An antibody Fv against a Streptomyces family I36 peptidase inhibitor

A surface that mixes greasy side chains with charges of both signs is hard to complement, because covering the former risks burying the latter without partners. This site on a Streptomyces protein of peptidase inhibitor family I36 poses that problem across its strands and loops. All structures and effects described here come from a model and remain unverified by experiment.

Target: MFRKIFVVAAAATLFGLATVPAQAASGPPSGAPCSVGSTSTICFAAYGDHIWVKDTKADGHAAVGLWVYSSDLATGHYCANATGAKGGWKDCNYNMRENVQIRFRSYSRAHADDNEHWVSGTASPLFYANTGG

Starting antibody: VH: EVQLQQSGAELVRAGSSVKMSCKASGYTFTSYYMNWVKQRPGQGLEWIGYIRPKSGYTKYNEKFKGKTTLTVDKSSSTAYMQLRSLTSEDSAVYFCARGPTHLPLLLNDYWGQGTTLTVSS VL: DISMTQGTSSLSARLGDRVTISCRASQDISNFLNWYQQKPDGTVSLLIYYASDLQSGVPSRFSGSGSGTDYSLTISTLEQEDIATYFCQQAYTDSGTFGGGTKLEIK

Modelled complex:
Amino acid sequence: MFRKIFVVAAAATLFGLATVPAQAASGPPSGAPCSVGSTSTICFAAYGDHIWVKDTKADGHAAVGLWVYSSDLATGHYCANATGAKGGWKDCNYNMRENVQIRFRSYSRAHADDNEHWVSGTASPLFYANTGG
Amino acid sequence: EVQLQQSGAELVRAGSSVKMSCKASGYTFTSYYMNWVKQRPGQGLEWIGYIRPKSGYTKYNEKFKGKTTLTVDKSSSTAYMQLRSLTSEDSAVYFCARGPTHLPLLLNDYWGQGTTLTVSS
Amino acid sequence: DISMTQGTSSLSARLGDRVTISCRASQDISNFLNWYQQKPDGTVSLLIYYASDLQSGVPSRFSGSGSGTDYSLTISTLEQEDIATYFCQQAYTDSGTFGGGTKLEIK
């Protein structure tokens, strides 16, 4: 009885969560700066170096968050949320350098498996933030 | 230092094709996309298209689809632009210009010197 | 397509003047706007990206401003080397449309 309930709940929960790097049931912390686009939203939580990405349009395109260090615009860091407009937030955790400026924005991905290409006109405003120190 | 060295001036007959080059040096070629821009005498700049050297992905201005083919040779860090079915409207200076692939802004931080194309009838 | 309009094709100013060059987009481009300088010898260089960010090595007398559909490039104190044609470019879409250019001359 207890063993059956635990096994079913654990298996269903673990398999669902293990196959998709989905959000941890909550969104970004209150006060995190967010860039809101027409089809997606990206937020940066300096505490713990988290990038949160939400797909906000049911159009079959994944939402991608991009951030770069302001000192290195040639190296992109991507957080893709392919769970659709009803899938909630994706939380991507990084080990960013402390006390530096980053830039971030989100967009809809034009081609599956290619985070560098966006659907034209879907890019959110470019936001700047300092990492924590 | 970053350099984009473009091939020399071309004088070609109408109806033919031309292929010009842009050799990159001083940076990691595959980390930057390559734009191509047209400038007719006394006129402004017109975006043609870009290529991402790593994947070979291209995007063209609709006006130039069918006219233009963009390619790269990664081993020589060289981008190429071919123009076909040349007319006098194709007489212009053609620039290559790189941009970072990881800042989702189409910006061109370094430009080649330009290649002058003259199409004669 | 997004069209870009520069308010004048030609502008005359004296050395030391404050010069402002305007650029208007056919729609809101959310500060995705770059400025380029083309010297008389044809050399093109990036001055400003994302409406107001100064490219490395560009003199601080250059600045960019604006939002939405209306943007400006300002030269606080015009110098001889600033004689050039200035182009804006929208970067909101991946078509990268340029404005028609503004030729800056000494009077």

HC and LC mark the antibody's heavy and light chains, each numbered sequentially; unmarked residues are the target's. Each variant is built on and compared with the template, the best design so far.

The first variant combines HC L103→V, LC D53→Y and LC D94→V. The original residues respectively touch L73 and L126, bind R103 and Y128, and lie against W118. The thing to know about this set is that it greatly weakens the predicted interaction. No reliable pose emerges, so the cause is uncertain.

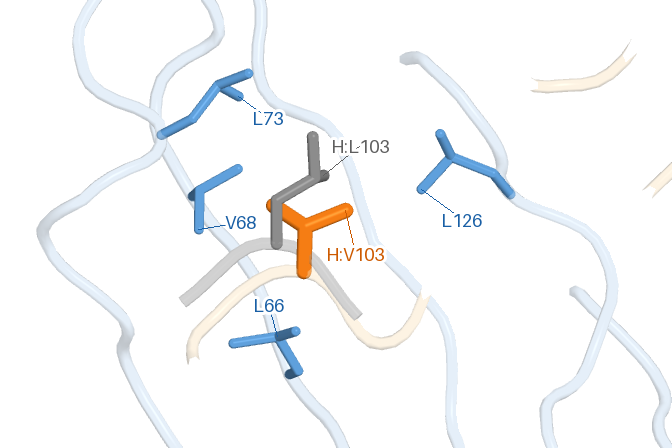
HC L103→V near L66, V68, L73 and L126, with the old side chain gray, the new orange and the target blue. Dashes in these pictures mark polar contacts in a single prediction; only those that persist from model to model count as bonds in the text.

HC Y57→N replaces a ring resting on H111 and H117, while HC P104→G replaces a proline grazing R105. This variant is predicted to bind worse. The glycine backbone hydrogen-bonds to R105, but the asparagine only skims D114 and H117, and HC L103 leaves L126. Lost packing may outweigh the new bond.

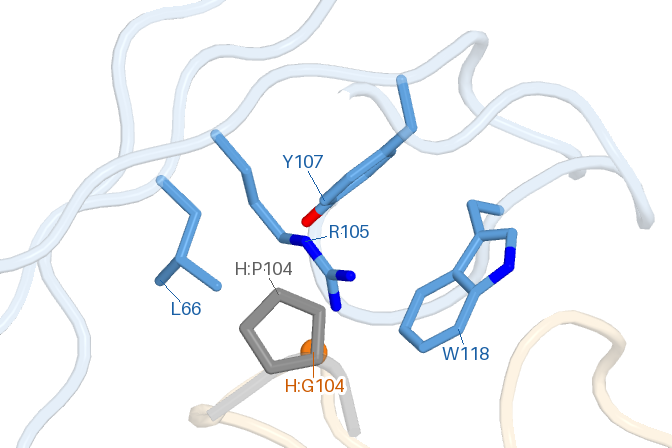
HC P104→G near R105, Y107 and W118.

HC Y57→N recurs with HC L106→I, whose leucine touches W118, and LC D53→L, whose aspartate pairs with R103. Together they sharply weaken predicted binding. The model cannot place the antibody reliably, although losing the salt bridge is one plausible cost.

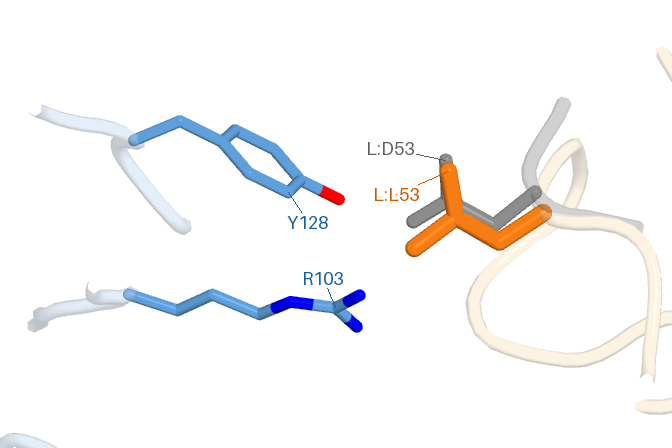
LC D53→L near R103 and Y128.

HC Y57→V alters the histidine contact, while LC Y49→W and LC D53→S replace polar partners of R103. The predicted interaction weakens. Tryptophan covers R103 and L126, but valine and serine hardly reach the target. Covering an arginine is probably a poor substitute for balancing its charge.

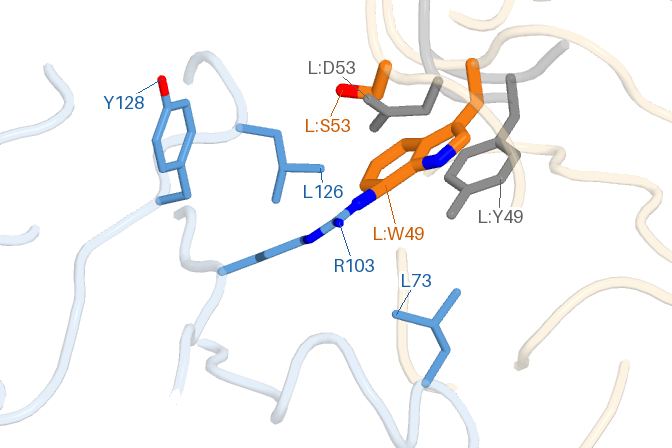
LC Y49→W and LC D53→S near R103, L126 and Y128.

HC T101→F changes a residue brushing Y78 and E116, and LC F32→S removes a ring from R105, S124 and P125. This variant is predicted to bind better and becomes the template. Serine hydrogen-bonds to R105, the new phenylalanine makes little contact, and HC P104 gains Y107. The polar bond or the resettled loop could be responsible.

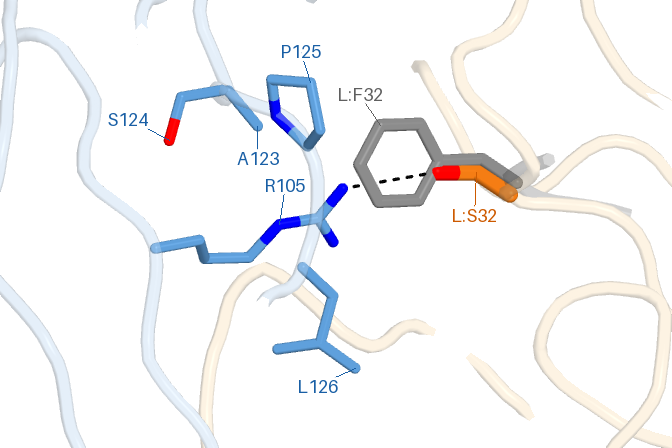
LC F32→S near R105, S124 and P125.

HC Y33→H changes a residue with no lasting contact, LC A91→Y one grazing W118, and LC Y92→W one bonded to the G121 backbone. The trio weakens predicted binding. Tryptophan touches G121 and A123 without that hydrogen bond, the others contribute little, and HC P104 loses its hold on R105 and Y107. The added bulk may unsettle the neighboring loop.

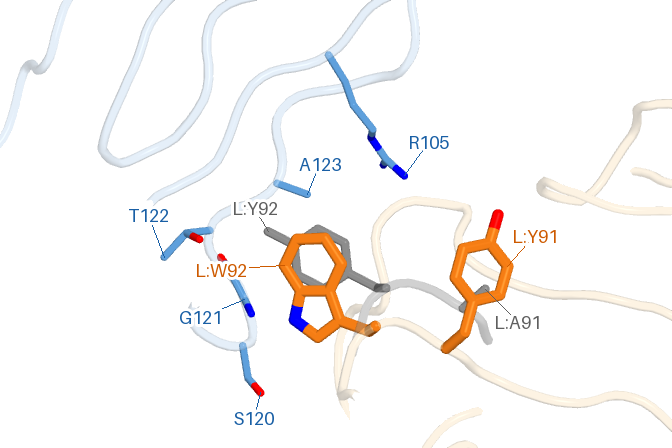
LC Y92→W and LC A91→Y near R105, G121 and A123.

HC Y33→F alters the same noncontacting residue, alongside LC S30→D at the fringe of R105 and P125. Here the modelled interaction weakens. Aspartate meets P125 without forming a salt bridge, and the HC P104 backbone bond to R105 disappears. An unpaired charge against proline may be costly.

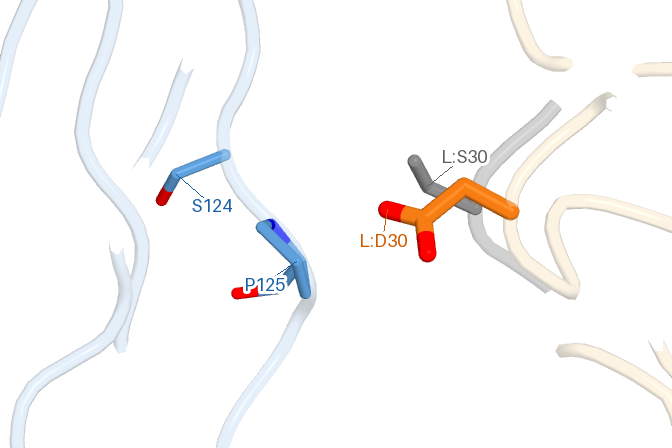
LC S30→D near S124 and P125.

HC Y32→L replaces a ring on A74, and LC D53→G strips the side chain that binds R103 and Y128. The variant is expected to bind worse. Leucine keeps the A74 contact, but glycine reaches nothing and the pose moves, again suggesting that the aspartate matters.

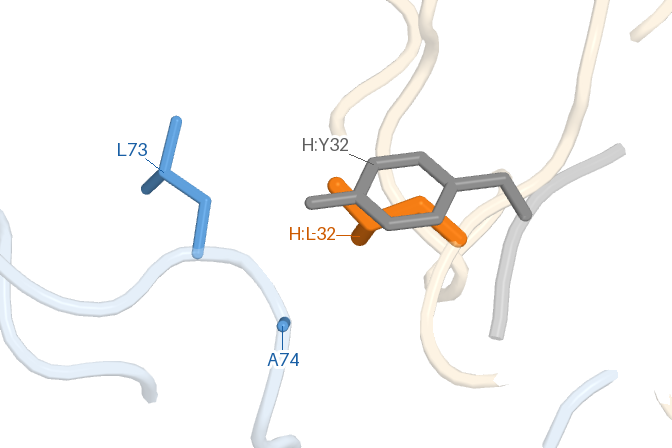
HC Y32→L near L73 and A74.

HC Y57→R replaces the ring on H117, HC F101→N a light contact with A74 and Y78, and LC S30→T another with R105 and P125. These replacements strengthen predicted binding and are carried forward. Arginine forms salt bridges with D113 and D114, threonine rests on P125, and asparagine grazes E116. HC R52 and HC K54 also gain salt bridges, so charge matching along this acidic loop is a likely explanation.

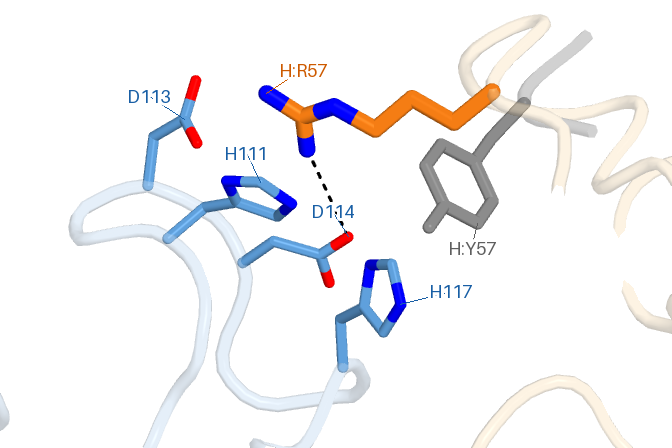
HC Y57→R near H111, D113, D114 and H117.

HC P104→L changes a proline touching Y107 and W118 and bonded through its backbone to R105; LC Y50→H changes a ring on L126. The pair weakens the predicted interaction. Leucine reaches L66, V68 and F104, and histidine retains L126, but HC L103 loses E116 and H117. The new packing may come at the expense of the surrounding loop.

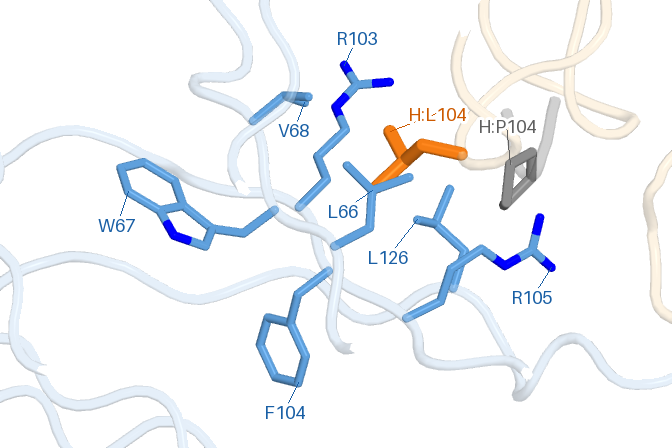
HC P104→L near L66, V68, F104 and R105.

HC R52→S removes the partner of D114 and E116, while LC D94→E lengthens a residue touching W118 and S120. This variant is predicted to bind far worse. Glutamate keeps both neighbors, whereas serine loses contact, pointing to the missing salt bridges.

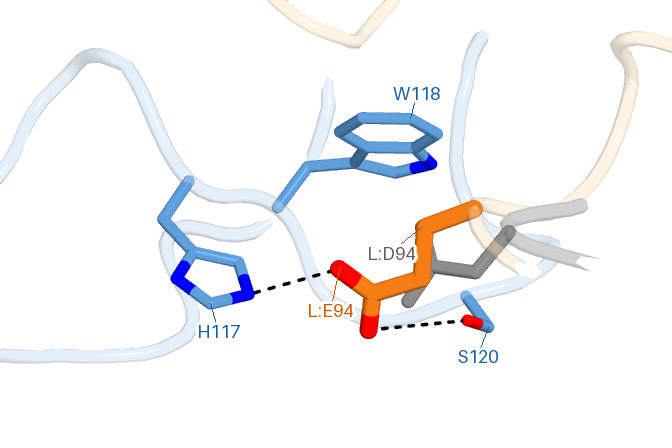
LC D94→E near W118 and S120.

HC R52→H alters that same arginine, with HC N101→R and LC A91→V at positions skimming E116 and W118 respectively. The combination weakens predicted binding. Histidine hydrogen-bonds to E116 and the new arginine pairs with it, but valine touches nothing and HC K54 loses its salt bridge. Relocating the positive charge apparently fails to compensate.

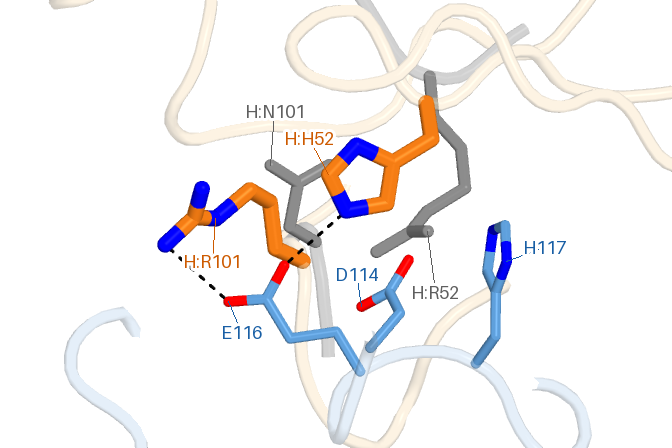
HC R52→H and HC N101→R near D114, E116 and H117.

HC Y50→F changes a faint H117 contact, HC L105→G removes a leucine from L66, V68 and L126, and LC T30→F replaces the threonine on P125. The predicted interaction becomes much weaker. Neither phenylalanine engages, and glycine merely brushes W118. Vacating the hydrophobic patch is a likely cost.

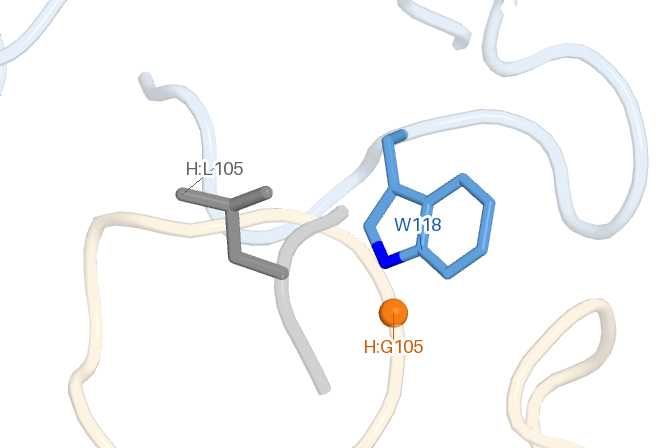
HC L105→G near W118, with the old binder overlaid on the new pose.

HC P104→L and HC L105→G now come together, replacing the proline by Y107 and W118 and the leucine on L66, V68 and L126. LC S32→F also replaces the serine bonded to R105. This variant is predicted to bind better and becomes the template. In a shifted pose, the new leucine spans L66, W67, V68 and R103 through R105, while phenylalanine covers R105 and L126. Both HC replacements previously appeared separately in poorer variants, so the glycine may give the leucine room to take over the patch, though the restored ring could also contribute.

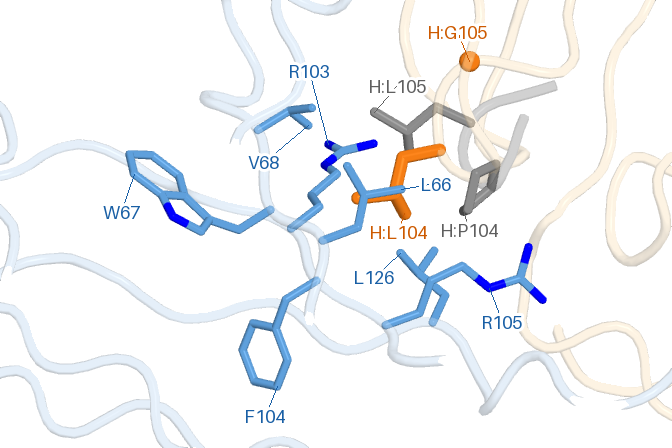
HC P104→L and HC L105→G near L66, V68 and F104, with the old binder overlaid on the new pose.

HC N101→I removes a hydrogen bond to E116, and HC L104→P replaces the leucine on that patch. Together they greatly weaken predicted binding. The pose shifts, with isoleucine at A74 and T75 and proline at W118. Neither HC 104 nor HC 105 now offers a leucine, which probably explains much of the loss.

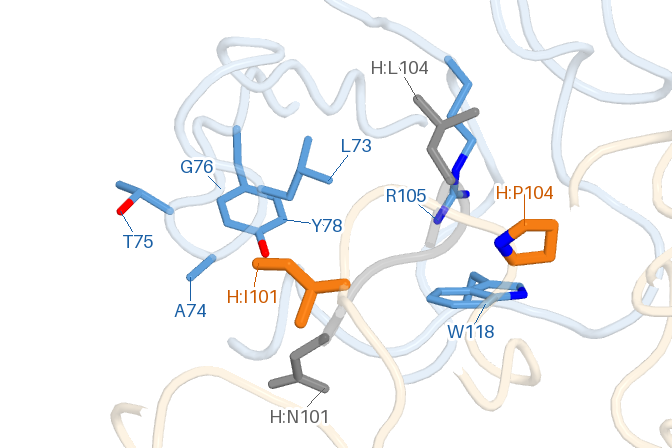
HC L104→P and HC N101→I near A74, T75 and W118, with the old binder overlaid on the new pose.

HC L103→M changes a contact with Y107 and W118, LC Y50→R a ring against L73, R103 and L126, and LC Y92→Q a residue whose backbone binds R105. The modelled interaction weakens greatly. Methionine keeps the aromatic contacts, but glutamine disengages and the new arginine sits beside R103, where repulsion is likely.

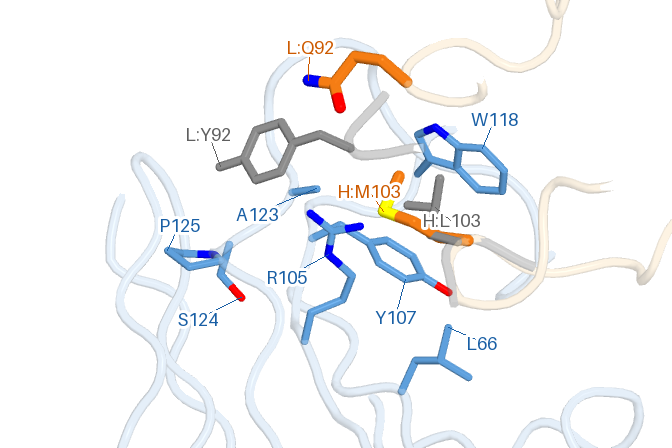
HC L103→M and LC Y92→Q near R105, Y107 and W118.

The best design carries HC Y57→R, HC T101→N, HC P104→L, HC L105→G and LC S30→T, with LC F32 restored. It is predicted to bind far better than the starting antibody, through a confidently modelled interface.

Final antibody: VH: EVQLQQSGAELVRAGSSVKMSCKASGYTFTSYYMNWVKQRPGQGLEWIGYIRPKSGRTKYNEKFKGKTTLTVDKSSSTAYMQLRSLTSEDSAVYFCARGPNHLLGLLNDYWGQGTTLTVSS VL: DISMTQGTSSLSARLGDRVTISCRASQDITNFLNWYQQKPDGTVSLLIYYASDLQSGVPSRFSGSGSGTDYSLTISTLEQEDIATYFCQQAYTDSGTFGGGTKLEIK

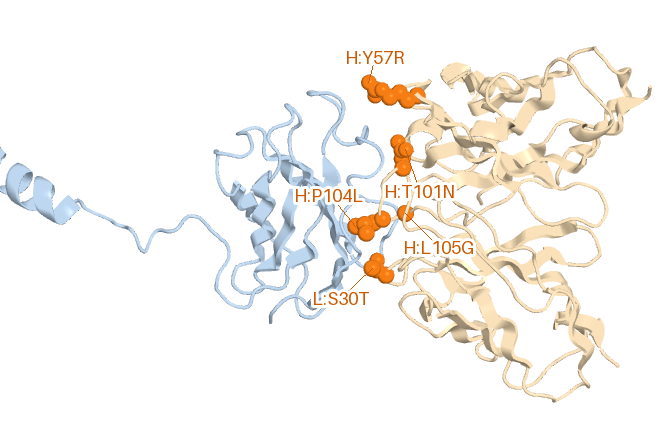
The final complex, with the target pale blue, the antibody pale orange and changed side chains as orange spheres.

Although no replacement is tested alone, the predictions favor a hydrophobic center flanked by matched polar groups. HC L104, next to glycine at HC 105, covers L66, V68 and F104, while HC L103 meets Y107 and W118. Aromatic LC F32 and LC Y50 cover L126, and small LC T30 fits against P125. The acidic loop favors arginines at HC 52 and HC 57, with HC N101 hydrogen-bonding to E116, while R103 favors aspartate at LC 53. The predictions argue against leaving the hydrophobic patch empty, removing these charged partners, or placing a positive charge beside R103.